Scientist: The target is a DUF3263-like protein from Pontimonas: MSPFAAGAVPPHDSDHTSSSALSDDDISLLECEREVWGAGAMKEQVVFERFGLSLPVYYQRLYRVCHSQAALEYDSALVHHILDTADQVTTQRLAKTLRREGR

The starting binder is a nanobody: QVQLQESGGGLVQAGDSLRLSCAASGRTYGIQAIGWFRQAPGKEREFVAGIASNSGNTHYADFVKGRFTISRDNVKNTVYLQMNSLKPEDTAVYYCAADTSPPSESDLVLFDYWGQGTQVTVSS

This is the structural model for those sequences.
Amino acid sequence: MSPFAAGAVPPHDSDHTSSSALSDDDISLLECEREVWGAGAMKEQVVFERFGLSLPVYYQRLYRVCHSQAALEYDSALVHHILDTADQVTTQRLAKTLRREGR
Amino acid sequence: QVQLQESGGGLVQAGDSLRLSCAASGRTYGIQAIGWFRQAPGKEREFVAGIASNSGNTHYADFVKGRFTISRDNVKNTVYLQMNSLKPEDTAVYYCAADTSPPSESDLVLFDYWGQGTQVTVSS
Repeated sequence: MSPFAAGAVPPHDSDHTSSSALSDDDISLLECEREVWGAGAMKEQVVFERFGLSLPVYYQRLYRVCHSQAALEYDSALVHHILDTADQVTTQRLAKTLRREGR
Repeated sequence: QVQLQESGGGLVQAGDSLRLSCAASGRTYGIQAIGWFRQAPGKEREFVAGIASNSGNTHYADFVKGRFTISRDNVKNTVYLQMNSLKPEDTAVYYCAADTSPPSESDLVLFDYWGQGTQVTVSS
């Protein structure tokens, strides 16, 4: 493995293709979510150890990736599952807030 | 670490429209949802509408009945509440609130950051 002098980005990932291609970091985010699917309390630790990120930052980046066409081409089932799960959780939280402030 | 500022309130007549804005600043990349709430004098605060920051999916209280529309501009970190066909019953202080908790199966009610509120008064 050799460092790249012109920006520390592997040439393979930054070739002539459009910016629609997933970076290695983008793929790592998607694959991490697949791995920690339903992991509960362990998810925060895994995400921090792997990326140095808090969960809010991890999910912000993950969801940005999931809204790209490149991510759908990479693994549409995974992307749809991630987005559907997020929508379900958020909808449930909003619905509970609607019915009762706090719990 | 998140600050919210509402604007756009005012005094209007029944049937009029208003557009409220909620500008978010600080560490906004972790916001999962923005919600609008309202509180009239002597009443409990109630949920009006919410929008998921990632998907843009929306949820509305039944009393809205299609009169209000929530929308967002992620570049500006601003959420809007378009209020049409206003009624005197809509008179309240309107607050925006942010939910910064990660997705989970928890049934906790979140919304851990709140704005100062903006007054909407609808005269008949």

Where do they meet?

Colleague: Mainly along the target's helices. Numbering each chain sequentially, the binder's CDR3 loop meets target residues including Tyr59, Tyr63 and Arg93, CDR2 meets Asp87 and Thr90, and framework phenylalanines rest around Thr97. All structures and binding outcomes here are computed, with no assay behind them.

Scientist: Does S101P make the binder less sticky?

Colleague: No, it is predicted to be about equally sticky. Binder Ser101 in CDR3 has a backbone hydrogen bond with target Arg93, while proline packs against that residue, perhaps an even trade. The starting design remains the reference, the best so far, on which each round builds.

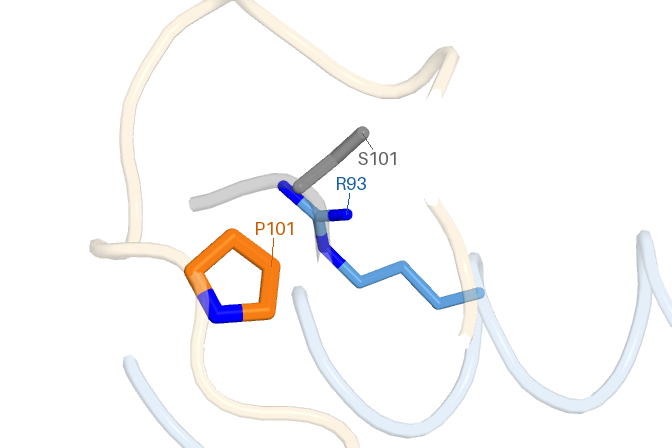
S101P beside target Arg93, with the old side chain gray, the new one orange and target residues blue. The close-ups each come from a single predicted structure, whose polar contacts are dashed; the description keeps to bonds found in a majority of the models.

Scientist: Briefly: Y29I+N57Q+F111L and binding?

Colleague: The set impairs predicted binding. Originally, binder Tyr29 grazes target Gln60, binder Asn57 grazes target Asp87, and binder Phe111 lies against target Thr97. The variant has no reliable placement, and no single replacement can be blamed.

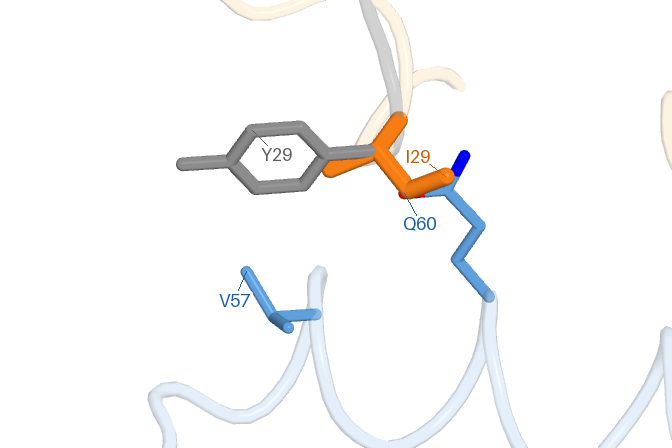
Y29I laid onto the earlier pose, near target Val57 and Gln60.

Scientist: Does Y29N alone reduce affinity?

Colleague: Yes, computed affinity seems to decrease, and the pose becomes uncertain. This CDR1 ring may matter, although its faint contact with target Gln60 doesn't explain why.

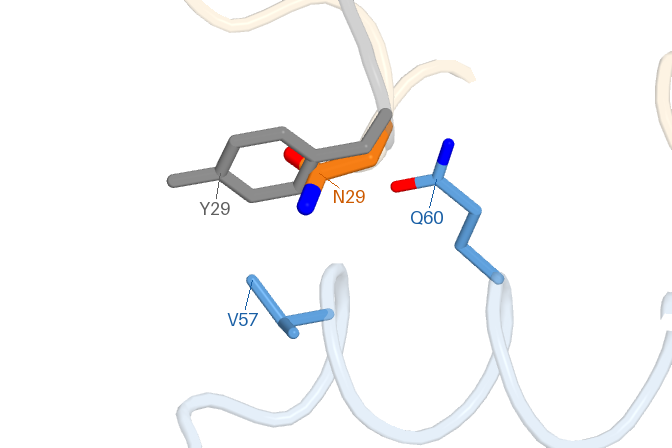
Y29N laid onto the earlier pose, near target Val57 and Gln60.

Scientist: With S55A, is binding tightened or loosened?

Colleague: Loosened, by the look of the prediction. Binder Ser55 in CDR2 touches and hydrogen-bonds to target Asp87. Alanine lacks the hydroxyl, which may be why no convincing pose emerges.

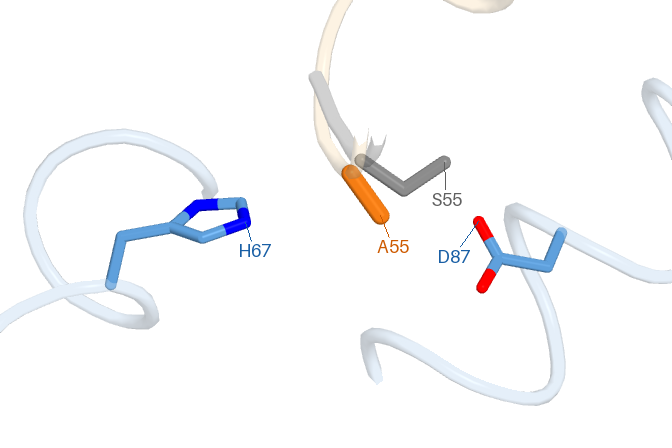
S55A laid onto the earlier pose, near target His67 and Asp87.

Scientist: Could Q32R+A52I+N54F give a tighter hold?

Colleague: Yes, a tighter predicted hold, and this becomes the reference. Binder Gln32 only brushes target Tyr63, whereas arginine lies against Tyr63 and Thr90. Isoleucine at 52 keeps alanine's contact with target Thr90 and adds Asp87. Binder Asn54 hardly reaches target His67, but phenylalanine settles among Tyr63, His67, Leu83, Ala86 and Asp87, with a backbone hydrogen bond to the last. Binder Pro103 loses target Tyr63. Larger side chains plausibly cover more helical surface, but the credit belongs to the set.

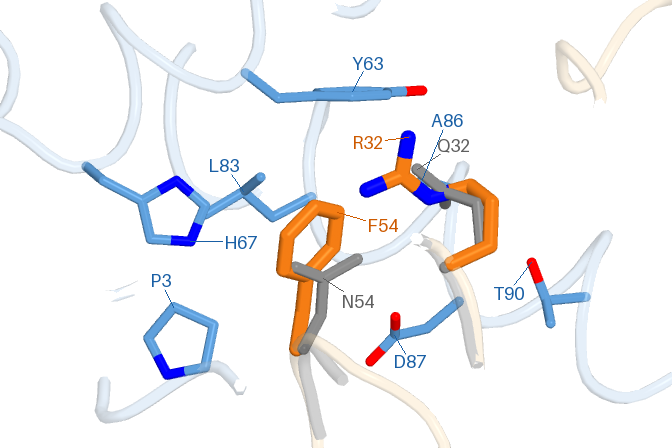
N54F and Q32R, with the old binder laid onto the new pose, near target Tyr63, His67, Leu83, Asp87 and Thr90.

Scientist: Does R32K+S101G+P103R leave the binder less sticky?

Colleague: Yes, far less sticky in the prediction, with no dependable pose. In the reference, binder Arg32 contacts target Tyr63 and Thr90, binder Ser101 skims target Arg93, and binder Pro103 sits against target Tyr59 and Val89. Adding glycine and removing proline could slacken CDR3, while arginine brings charge to a largely nonpolar patch.

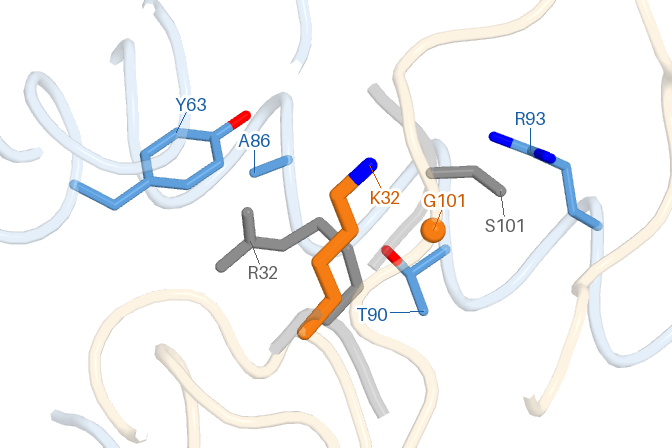
R32K and S101G with target Tyr63, Ala86, Thr90 and Arg93.

Scientist: In brief, what does P103Y do to binding?

Colleague: It greatly impairs modelled binding. Proline's compact ring fits against target Tyr59 and Val89, while the tyrosine variant cannot be placed reliably. Tyrosine may be too bulky, or the loop may need proline's rigidity.

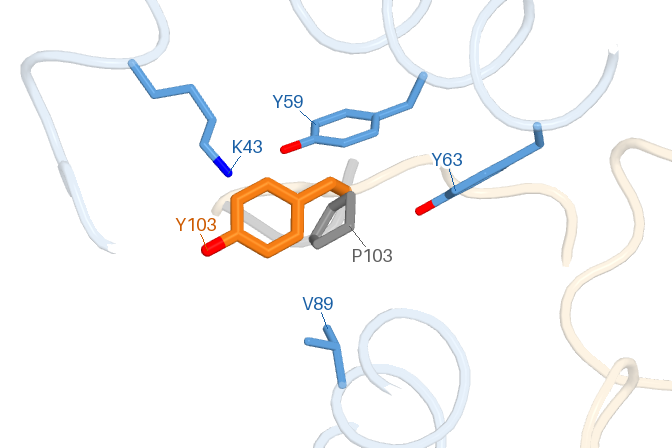
P103Y with target Lys43, Tyr59, Tyr63 and Val89.

Scientist: Does R27K+Y29R+G30S lower affinity?

Colleague: Yes, predicted affinity falls sharply. In the reference's CDR1, Arg27 rests on target Gln60, Gly30 just reaches it, and Tyr29 now lies against target Arg64 and His67. The variant's pose is unresolved. Arginine at 29 might repel target Arg64, though its effect isn't isolated.

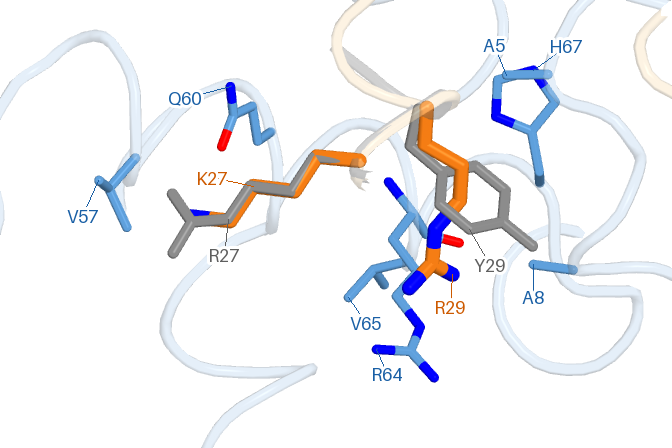
Y29R and R27K laid onto the earlier pose, near target Gln60, Arg64 and His67.

Scientist: Does F111Y tighten or loosen binding?

Colleague: It loosens it, as modelled. Binder Phe111 in CDR3 packs against target Leu94, which tyrosine scarcely touches. The added hydroxyl probably suits this greasy contact poorly.

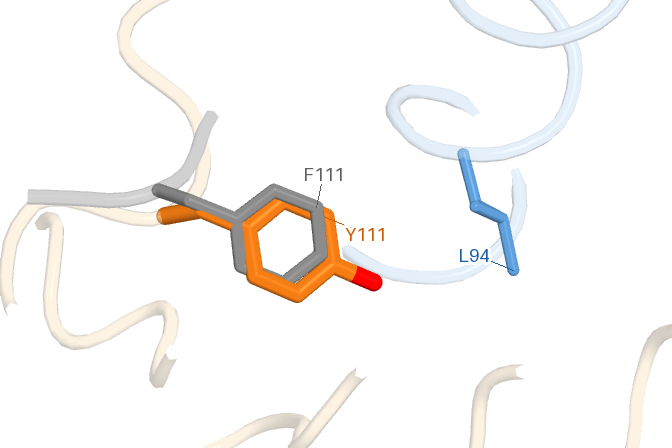
F111Y beside target Leu94.

Scientist: Could S55R strengthen the hold?

Colleague: Yes, the expected hold is far tighter, making this the reference. Serine's side-chain hydrogen bond to target Asp87 goes, but the backbone bond stays and arginine forms a salt bridge with target Asp84. Binder Tyr29 also gains target Tyr63. Together with the alanine result, this suggests the acidic patch favors a hydrogen-bond donor, especially a long, positive one.

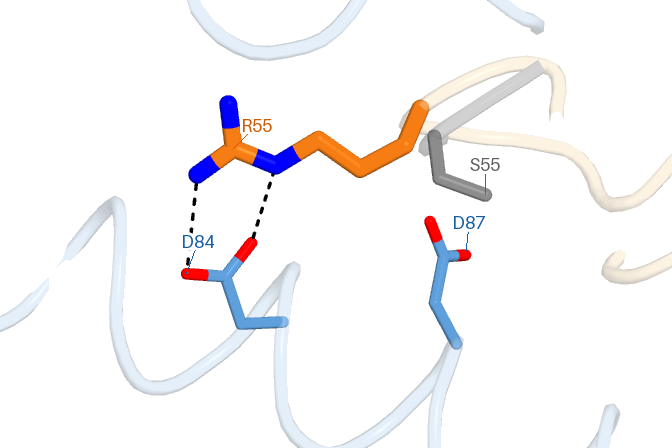
S55R with target Asp84 and Asp87.

Scientist: With S53F, does the binder become less sticky?

Colleague: Yes, it is predicted to be much less sticky. Binder Ser53 lightly touches target Phe4, Ala5 and Asp87, and phenylalanine keeps only the faint Asp87 contact. Binder Thr28 and Tyr29 lose target Pro3, and Tyr29 also loses Met1. The bulk may displace the target's N-terminal segment without adding useful packing.

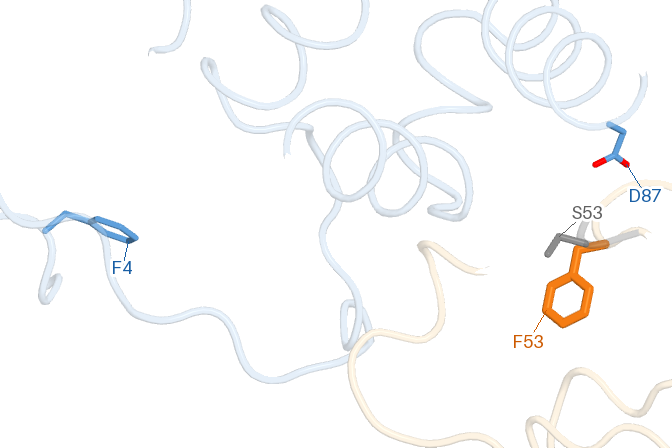
S53F with target Phe4 and Asp87.

Scientist: Briefly: G30L and binding?

Colleague: It improves predicted binding and is carried into the reference. Glycine's backbone hydrogen bond with target Gln60 gives way to leucine packing on that residue. Binder Phe54 gains target His80 and Asp84, while binder Arg27 loses Gln60 and binder Tyr29 loses target Met1 and Pro3. The benefit may come from the wider resettling as well as the added nonpolar surface.

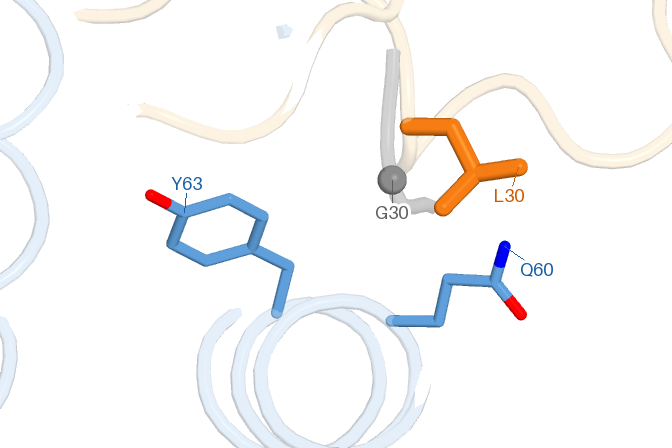
G30L with target Gln60 and Tyr63.

Scientist: Does Y29F+R32Q+P103I reduce affinity?

Colleague: Yes, computed affinity drops steeply. Phenylalanine keeps tyrosine's contacts and adds target Gln60. Glutamine at 32 retains target Thr90 but loses Tyr63, Ala86 and the salt bridge arginine now makes with Asp87. Isoleucine at 103 trades target Tyr63 for Ala86 and loses a backbone hydrogen bond to Arg93, although binder Ser101 gains one. The losses at 32 and 103 look the likelier causes, but can't be separated.

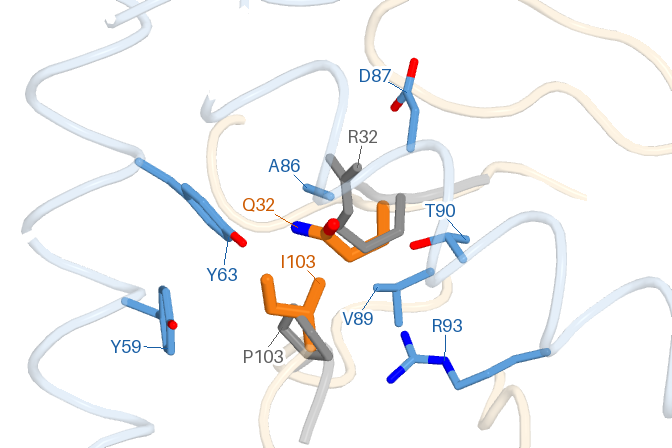
P103I and R32Q with target Tyr59, Tyr63, Ala86, Asp87, Val89, Thr90 and Arg93.

Scientist: With F54N, is binding tighter or looser?

Colleague: Looser, according to the prediction. Restoring asparagine keeps target Leu83 and the backbone bond to Asp87, but exchanges packing on His80 and Asp84 for Asp87. Binder Glu105 gains target Pro56, apparently without compensating. This reversal isolates position 54 and suggests the ring contributes.

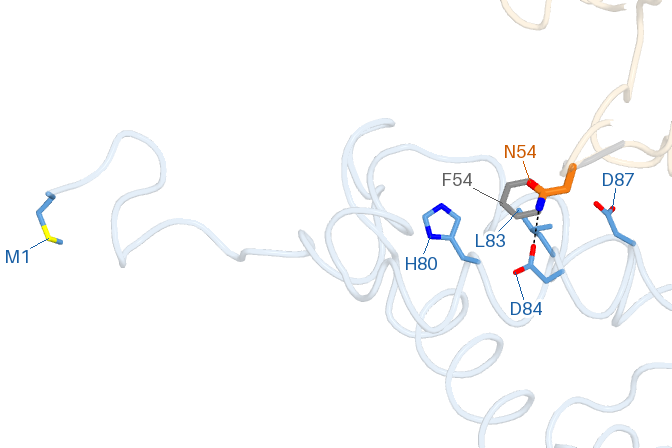
F54N with target His80, Leu83, Asp84 and Asp87.

Scientist: Could F54Y give a firmer hold?

Colleague: No, the modelled hold stays similar, so the reference keeps phenylalanine. Tyrosine preserves the contacts and adds a hydrogen bond to target His80, while binder Ser104 and Glu105 pick up target Leu55 and Pro56, respectively. The new bond may merely repay the cost of taking the hydroxyl out of water.

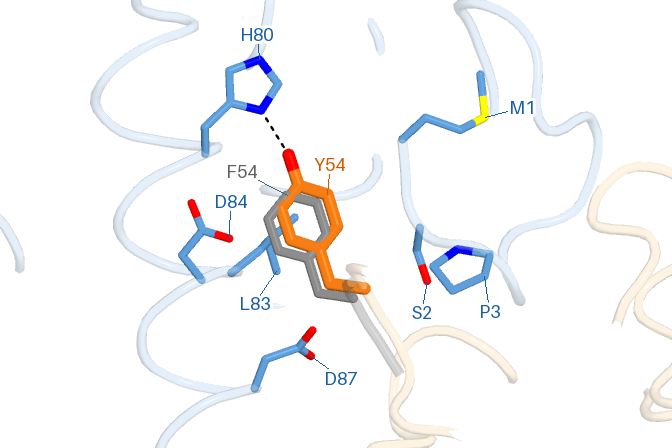
F54Y with target His80, Leu83, Asp84 and Asp87.

Scientist: Is the R32Q+F54G+P103A variant less sticky?

Colleague: Yes, far less by prediction, and it finds no trustworthy pose. It removes the arginine paired with target Asp87, the ring against His80, Leu83 and Asp84, and the proline against Tyr59, Tyr63 and Val89. Shrinking all three probably strips away too much support.

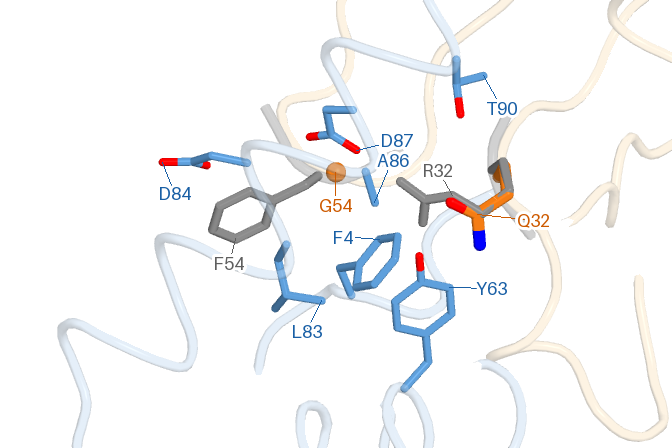
R32Q and F54G with target Tyr63, Leu83, Asp84, Asp87 and Thr90.

Scientist: Which design comes out best overall?

Colleague: The one carrying G30L+Q32R+A52I+N54F+S55R, predicted to bind far better than the start, with a confidently modelled interface: QVQLQESGGGLVQAGDSLRLSCAASGRTYLIRAIGWFRQAPGKEREFVAGIISFRGNTHYADFVKGRFTISRDNVKNTVYLQMNSLKPEDTAVYYCAADTSPPSESDLVLFDYWGQGTQVTVSS

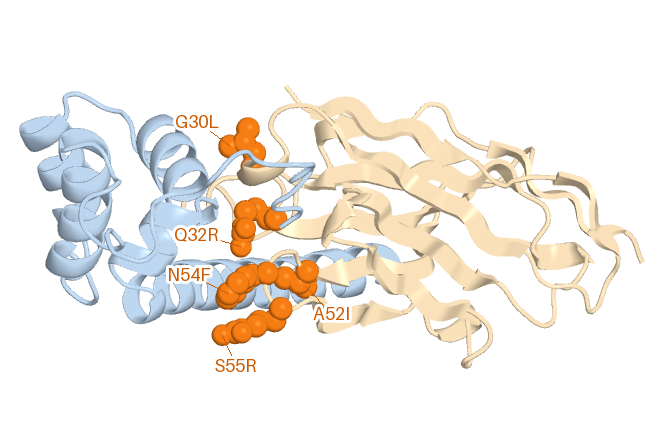
The whole final complex, with the target pale blue, the binder pale orange and side chains that differ from the start as orange spheres.

Scientist: So what does this target want from a binder?

Colleague: The predictions favor positive charge facing its acidic patch, with binder Arg55 at target Asp84 and binder Arg32 at target Asp87. Around those, they favor packing: phenylalanine or tyrosine at 54 against target His80 and Leu83, leucine at 30 against Gln60, and an aromatic ring at 29 along Tyr63, Arg64 and His67. Binder Ile52 covers target Asp87 and Thr90, though neither it nor Arg32 is tested alone. In CDR3, they favor Pro103 against target Tyr59, Tyr63 and Val89, backbone hydrogen bonds to target Arg93, and binder Phe111 on target Leu94.

On the binder, they argue against large rings at 53 or 103, tyrosine at 111, alanine at 55, and asparagine at 29 or 54.